The site on this polyketide cyclase/dehydrase from Actinomycetes posed a problem of mixed chemistry. A helical stretch rich in aromatic rings lay beside prolines and arginines, so a binder had to cover a greasy surface while accommodating positive charge at its edges.

Target: MPYSYTVTAHSLAPPEAVFSLLVRPSTWPLWSPIDAAETEGGGDPGERQGVGDTRVFRTGRSVSRERVVELVADRLFGYENLGAPFRFYRGTVELAEAPQGGTDLTWSGRFEPKPRFTGRFWQWYLTRFMQRMADGLAAYAAAEERRAGAG

Starting minibinder: DDEEEREELIRFIKRLLAATSDPEARRRLEDQLEQARQATSEEVIEALRMMAGFAEEYIRRQQ

Here is the predicted structure of the unmutated complex.
């Protein structure tokens, strides 16, 4: 059985503002623990990516390659992690307008680790890491909207 | 060799245990230490090394 995690957060920003950050790899270091972002193939990491595009993230000594596999404008960002320590990893960010305004974020993942005995560790680590990611995205999107509106 | 790599891993995990009072981090590191003591393959040793490295990152962010 594959492992999974689910984390949630709420942003005062609208879904399109949150989605815009997700599809632009260069923003990820601004709202998450990720240190640096590039695109595979030499593209501009500040531009919106589409399905099939790969981003490369560095956090400390770790490097992660992630391919965009599903996009529904302003509602869903789906990706897969390409490589160790997973046999497969699929992540999904779902965005919904909240009844009170702003955006409810649901960030979930499914994965199978390799070796298999490491799964409980990765579930523990990823749940905490991805909660930090979701909170950072929500807060940064809201702050960016306030700056733009204050203009 | 594998035995030297295993001993280095054990020392690394023990150093991390000495550096944190976080109960969840300690629980994970203690499990890793037990597995490292019993590790007999390079694949297992490398997986445990990777896990300890991410645990180190977690501990660093808590400080």
């Amino acid at each position: 059985m594959p492992y999974s995690y689910t984390v949630t957060a709420h942003s005062l920003a609208p879904p399109e503002a949150v989605f815009s950050l997700l599809v632009r790899p260069s923003t990820w270091p601004l709202w998450s623990p990720i240190d640096a972002a590039e695109t595979e193939g030499g593209g501009d990491p500040g531009e919106r990516q589409g399905v099939g595009d790969t981003r490369v993230f560095r956090t400390g000594r770790s490097v992660s390659r992630e391919r965009v596999v599903e996009l529904v404008a302003d509602r869903l960002f789906g990706y897969e992690n390409l490589g160790a320590p997973f046999r497969f990893y699929r992540g999904t960010v779902e965005l919904a307008e909240a009844p009170q305004g702003g955006t409810d974020l649901t960030w979930s993942g499914r994965f199978e680790p390799k070796p298999r005995f490491t799964g409980r560790f990765w579930q523990w680590y990823l749940t905490r890491f991805m909660q930090r990611m979701a909170d950072g995205l929500a807060a940064y999107a809201a702050a960016e909207e306030r700056r733009a509106g204050a203009g | 060799d594998d035995e030297e790599e295993r001993e280095e891993l054990i020392r690394f995990i023990k150093r991390l245990l000495a550096a944190t009072s976080d109960p969840e981090a300690r629980r994970r590191l203690e499990d890793q230490l037990e597995q490292a003591r019993q590790a007999t393959s390079e694949e297992v040793i490398e997986a445990l090394r990777m896990m300890a490295g991410f645990a180190e990152e977690y501990i660093r962010r808590q400080q």

In the starting design, the binder's second and third helices lay against the target's Phe117, Phe121, Trp122, Trp124 and Tyr125. Every structure here was predicted, and every effect came from comparing computed interfaces rather than from measurement.

## Leucine at 24

Glu24→Leu, in the binder's second helix, was predicted to diminish binding greatly. The glutamate had rested on the target's Trp124, hydrogen-bonded to it and formed a salt bridge with Arg128. Leucine can make neither polar interaction, which may explain why no reliable complex emerged.

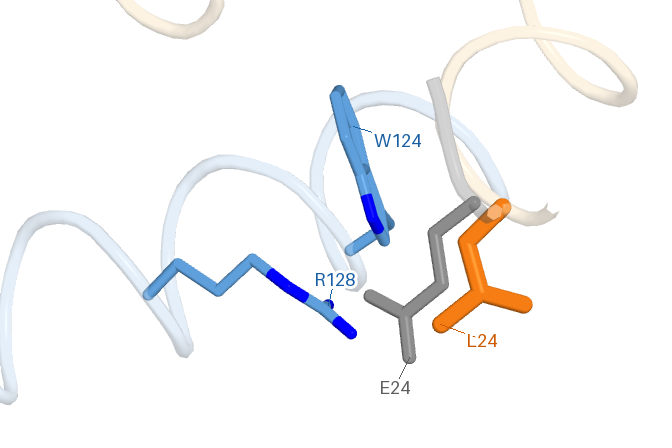
Glu24→Leu beside the target's Trp124 and Arg128, with the old side chain gray, the new one orange and target residues blue. Only one of the repeated predictions is pictured each time, with dashes for its possible hydrogen bonds; a bond that most other predictions lack is treated as absent in the text.

## Lysine at 58

Tyr58→Lys, in the third helix, underperformed badly in silico. The tyrosine had lain against the target's Trp124, Tyr125 and Arg128, whereas the mutant could not be placed with confidence. Trading a broad ring for a cation near an arginine probably cost both packing and charge compatibility.

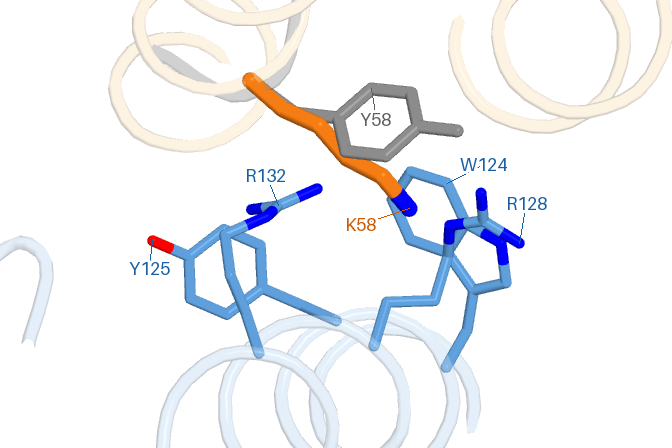
Tyr58→Lys, laid onto the earlier pose, near the target's Trp124, Tyr125 and Arg128.

## The end of the third helix

Phe54→Val + Tyr58→His + Arg61→Gln + Gln62→Glu underperformed in silico. Val54 kept the phenylalanine's aromatic partners but lost the target's Ser62, and His58 only grazed Arg128. The binder's residues 61 and 62 remained marginal. The pose shifted and Glu24 stopped packing against the target's Trp124, though no single edit could be blamed.

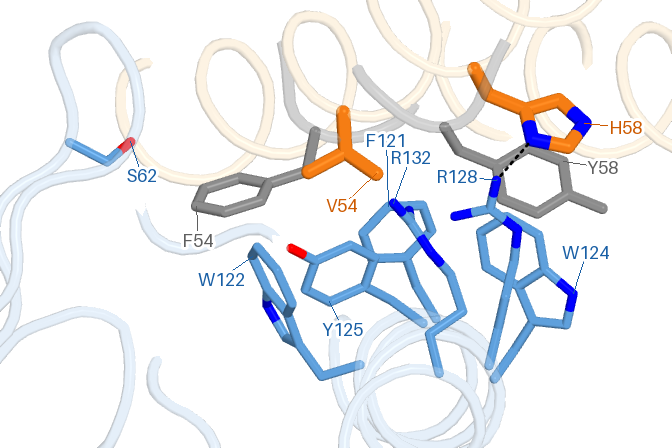
Phe54→Val and Tyr58→His near the target's Phe121, Trp122, Trp124 and Tyr125.

## Leucine at 35

Gln35→Leu, in the second helix, left predicted binding essentially unchanged and was not kept. Both side chains leaned on the target's Phe117, so extra hydrophobicity apparently added little there.

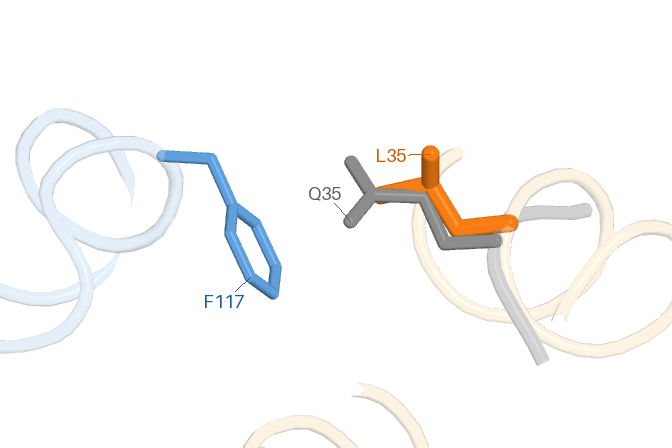
Gln35→Leu beside the target's Phe117.

## Methionine at 55

Ala55→Met was predicted to boost binding and gave the best design so far. From the third helix, alanine had scarcely reached the target's Phe121, while methionine settled against both Phe121 and Trp124. Its flexible, nonpolar chain probably filled vacant space beside the rings.

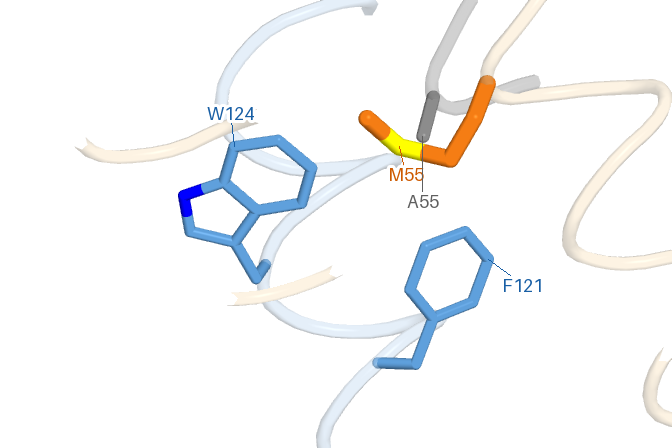
Ala55→Met beside the target's Phe121 and Trp124.

## Glutamate at 61

Arg61→Glu, near the binder's C-terminus, underperformed the Met55 design in silico. In that design, arginine had packed against the target's Pro33, hydrogen-bonded to its backbone and paired with Asp35. Glutamate paired with the target's Arg132 instead, but a negative charge may have been unwelcome near Asp35.

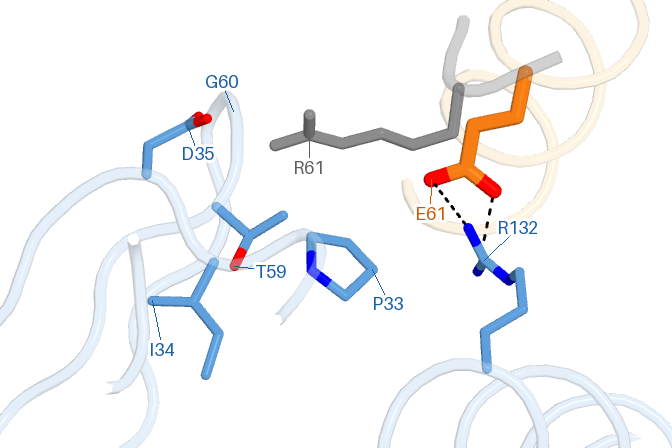
Arg61→Glu near the target's Pro33, Asp35 and Arg132.

## Serine at 61

Arg61→Ser made no appreciable difference in silico and was set aside. Serine gave up the same contacts and merely brushed the target's Arg132. However, the binder's Glu57 gained a hydrogen bond to Tyr125 and a salt bridge to Arg132, perhaps in compensation.

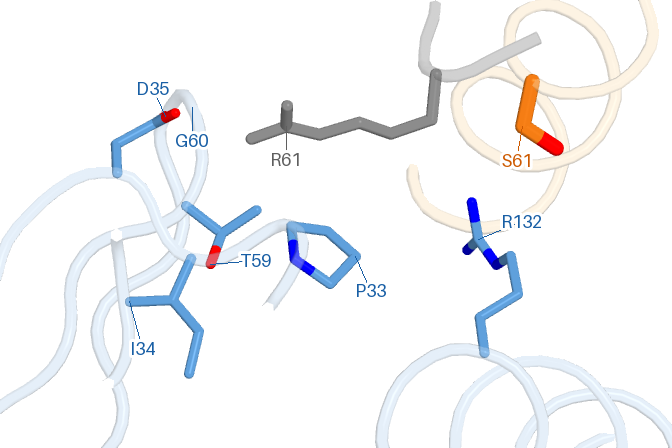
Arg61→Ser near the target's Pro33, Asp35 and Arg132.

## Tyrosine at 57

Glu57→Tyr, in the third helix, was predicted to diminish binding. Glutamate had only skimmed the target's Thr59, Gly60 and Arg61, whereas tyrosine packed against Thr59 and hydrogen-bonded to the Pro33 backbone. These gains did not explain the result; losing an acid near the target's arginines may have mattered more.

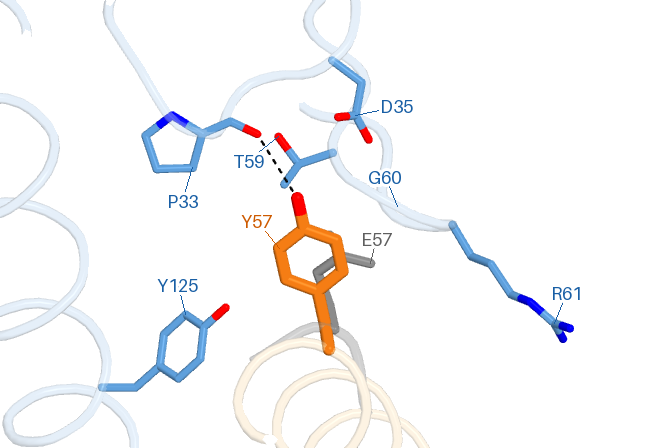
Glu57→Tyr near the target's Pro33, Thr59 and Arg61.

## Histidine at 54

With Phe54→His, the mutant outperformed the best design so far in silico and replaced it. This third-helix position kept the target's Trp122 and Tyr125 but released Ser62. Elsewhere, the binder's Arg28 reached Phe121 and its Arg61 reached Phe129. A smaller, more polar ring may have let the helices seat better.

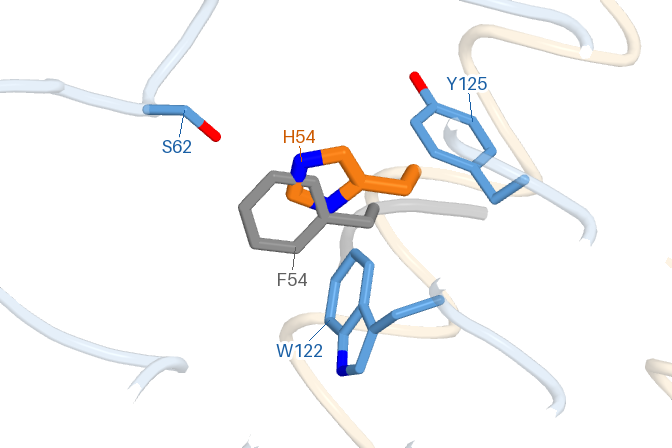
Phe54→His near the target's Ser62, Trp122 and Tyr125.

## Lysine at 61

Arg61→Lys had little effect on predicted binding and was not adopted. The arginine now lay against the target's Pro33, Phe129 and like-charged Arg132. Lysine lost Phe129 but bonded to the Pro33 backbone and paired with Asp35, while the binder's Glu57 met Thr59. The exchange appeared roughly even.

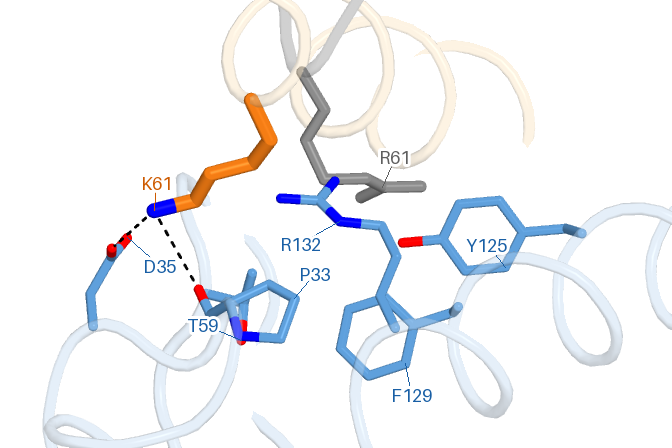
Arg61→Lys near the target's Pro33, Asp35, Phe129 and Arg132.

## Lysine at 24

Glu24→Lys underperformed in silico. The contacts with the target's Trp124 disappeared, and the salt bridge to Arg128 gave way to neighboring positive charges. Packing on the target's Phe117 and Phe129 also lapsed, while the binder's first helix approached the target's Arg61. Like the leucine result, this suggested that the carboxylate helped position the binder.

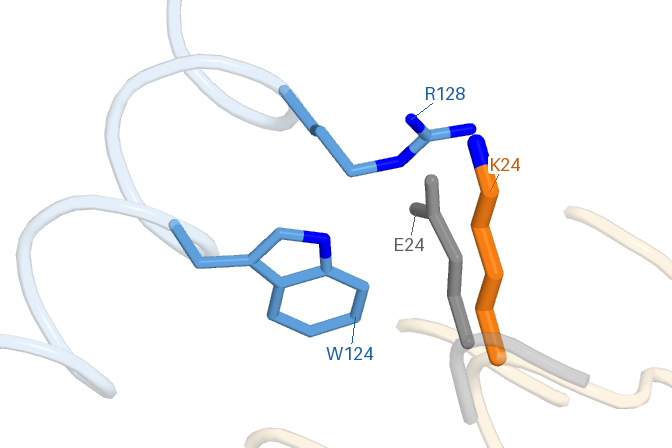
Glu24→Lys beside the target's Trp124 and Arg128.

## Leucine at 51

Met51→Leu, midway along the third helix, was predicted to diminish binding. Both residues packed against the target's Thr118, Phe121 and Trp122, and the binder's His54 even gained Phe121. The contacts offered no explanation, although branched leucine may have fitted less snugly than methionine.

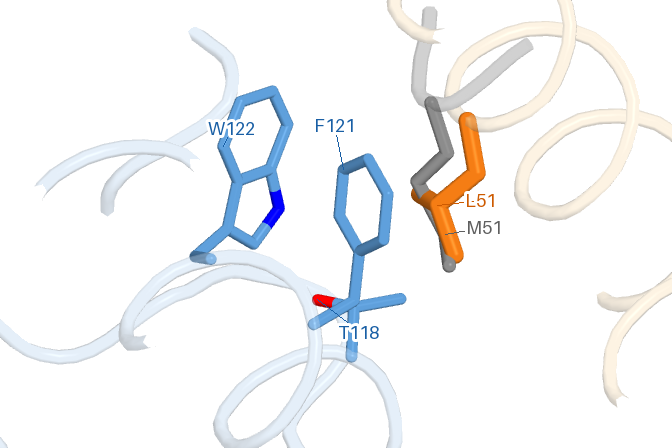
Met51→Leu among the target's Thr118, Phe121 and Trp122.

## Lysine at 57

The Glu57→Lys mutant underperformed in silico. Glutamate had lightly touched the target's Thr59 and Tyr125; lysine packed against Thr59 and hydrogen-bonded to Ser62, while the binder's Arg61 lost Phe129. As with tyrosine, new contacts apparently did not repay removal of the acid.

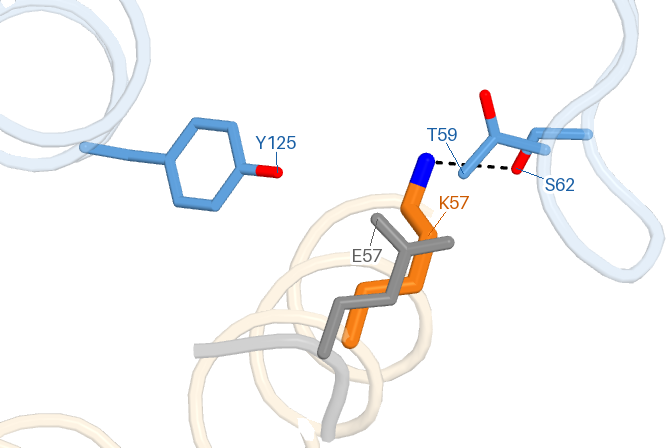
Glu57→Lys near the target's Thr59, Ser62 and Tyr125.

## Along the third helix

Ala47→Arg + Met51→Glu + Glu57→Ser + Tyr58→Arg was predicted to diminish binding sharply. No dependable pose remained. Charges had replaced the side chains covering the target's Pro115 (Ala47), Phe121 and Trp122 (Met51), and Trp124 (Tyr58), and the acid at 57 was gone. The cost of burying charge was a plausible cause, but the edits were not separated.

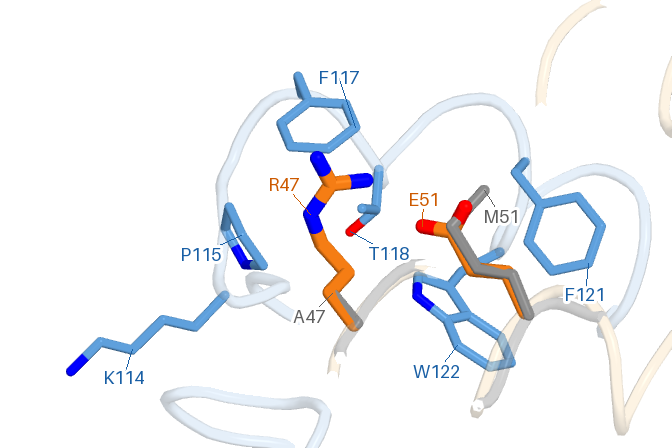
Met51→Glu and Ala47→Arg, laid onto the earlier pose, near the target's Pro115, Phe121 and Trp122.

## Positions 24, 43, 50 and 57

Glu24→Phe + Glu43→Trp + Met50→Phe + Glu57→Lys underperformed severely in silico, leaving the binder's placement uncertain. Glu43 had grazed the target's Lys114 and Pro115, and Met50 had covered Ala84 and Pro85. The large rings could not be judged individually, since the mutant also lost the acids at 24 and 57, each costly to replace alone.

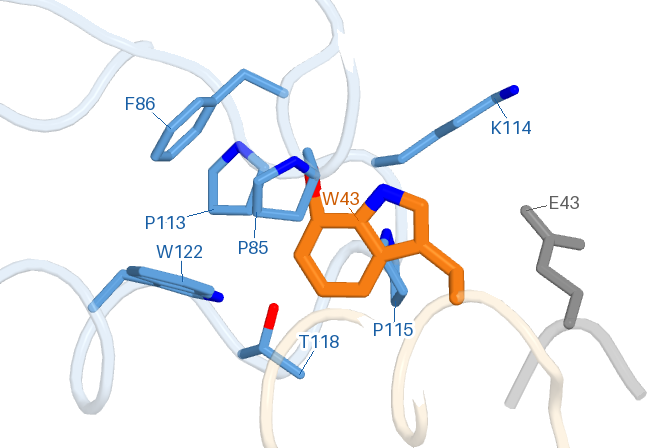
Glu43→Trp near the target's Pro85, Lys114 and Pro115.

## Histidine at 28

Arg28→His, in the second helix, was predicted to boost binding and was carried forward. Histidine kept the arginine's packing against the target's Phe121 and Trp124, and the binder's Tyr58 regained Tyr125. A compact, largely neutral ring may have suited this aromatic, arginine-bordered patch better than a long cation.

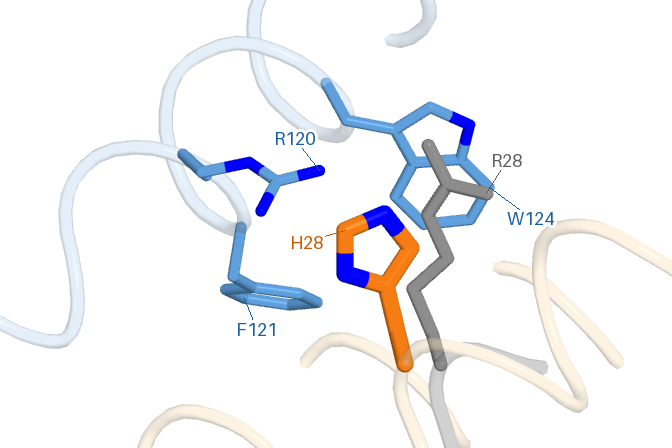
Arg28→His near the target's Arg120, Phe121 and Trp124.

## Positions 24, 57, 58 and 61

For Glu24→Pro + Glu57→Met + Tyr58→Lys + Arg61→Glu, the prediction was greatly diminished binding. Pro24 still touched the target's Trp124 but lost the hydrogen bond and the Arg128 salt bridge. Met57 kept Thr59 without bonding to Tyr125, and Lys58 lost Arg128. The binder's Glu61 left Pro33 and paired with Arg132, apparently too little to offset the combined losses.

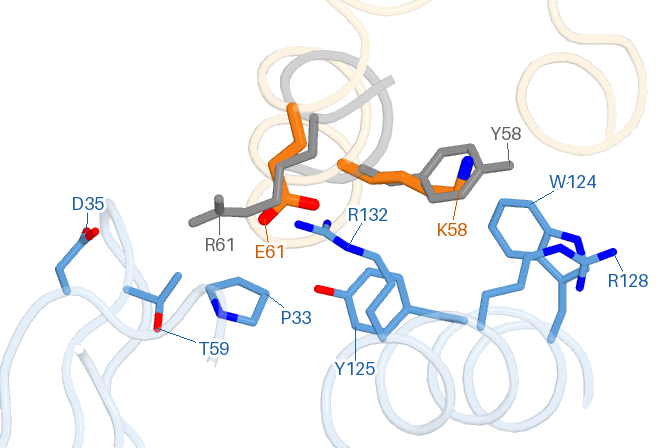
Arg61→Glu and Tyr58→Lys near the target's Trp124, Tyr125, Arg128 and Arg132.

## Valine at 42

Glu42→Val was neutral in silico and was not retained. Neither side chain, at the start of the third helix, made lasting contact with the target, which probably accounted for the indifference.

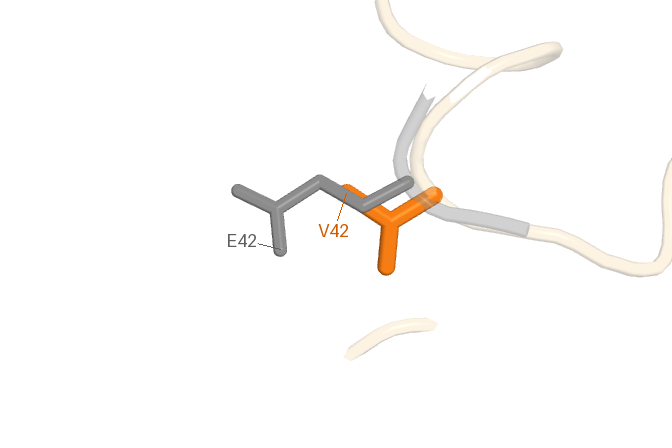
Glu42→Val, with no target residue close enough to be drawn.

## Positions 32, 48, 53 and 61

Gln32→Phe + Leu48→Val + Gly53→Gln + Arg61→Ser outperformed the best design so far in silico and was kept. Phe32, in the second helix, packed against the target's Phe121, which glutamine had hardly reached. Val48 preserved the Phe117 contact, and Gln53 met the target's Arg61, where glycine had made no stable contact. Ser61 hydrogen-bonded to the target's Arg132, relieving a like-charge encounter.

The binder's His54 and Glu57 also gained Phe121 and Phe129, respectively, although its Arg15 neared the target's Arg61. Serine alone had been neutral in an earlier design, and no single edit could be credited.

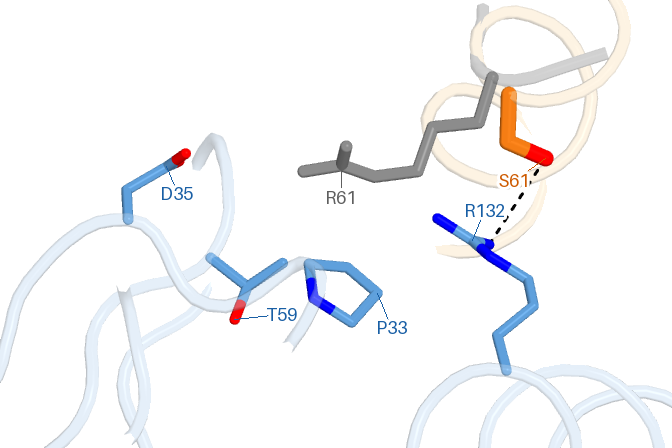
Arg61→Ser near the target's Pro33, Asp35, Thr59 and Arg132.

## What the predictions favored

The best design overall carried Arg28→His + Gln32→Phe + Leu48→Val + Gly53→Gln + Phe54→His + Ala55→Met + Arg61→Ser. It far outperformed the starting design in silico, with a confidently modelled interface.

Final minibinder: DDEEEREELIRFIKRLLAATSDPEARRHLEDFLEQARQATSEEVIEAVRMMAQHMEEYIRSQQ

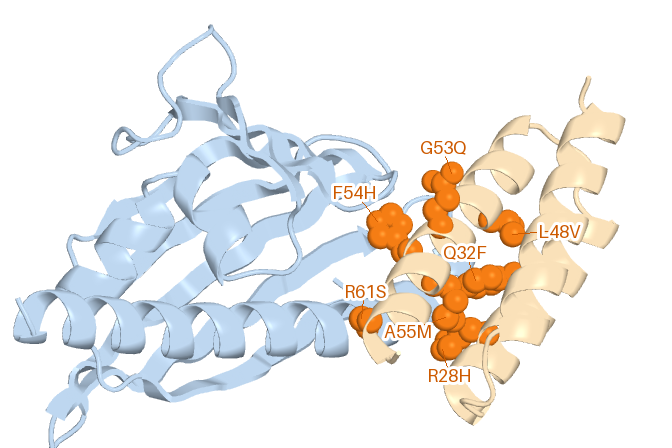
The final complex, with the target pale blue, the binder pale orange and side chains that differ from the start as orange spheres.

The predictions favored close, uncharged packing over the target's Phe121, Trp122, Trp124 and Tyr125: methionines at binder positions 51 and 55, histidines at 28 and 54, and tyrosine at 58. Phe32 extended this cover, though it was never tested alone. Binder residues 44, 47, 48 and 50 supplied nonpolar contacts with the target's Phe117, Pro115 and Pro85.

At the rim, the predictions favored glutamates at binder positions 24 and 57, which in the final model each combined a hydrogen bond to an aromatic side chain (Trp124 or Tyr125) with a salt bridge to an arginine (Arg128 or Arg132). Binder positions 35 and 42 tolerated the nonpolar replacements tried, and 61 accepted arginine, lysine or serine. The changes to avoid were removing either of those glutamates, putting an acid at 61 or leucine at 51, and placing charged side chains where the binder covered the aromatic rings.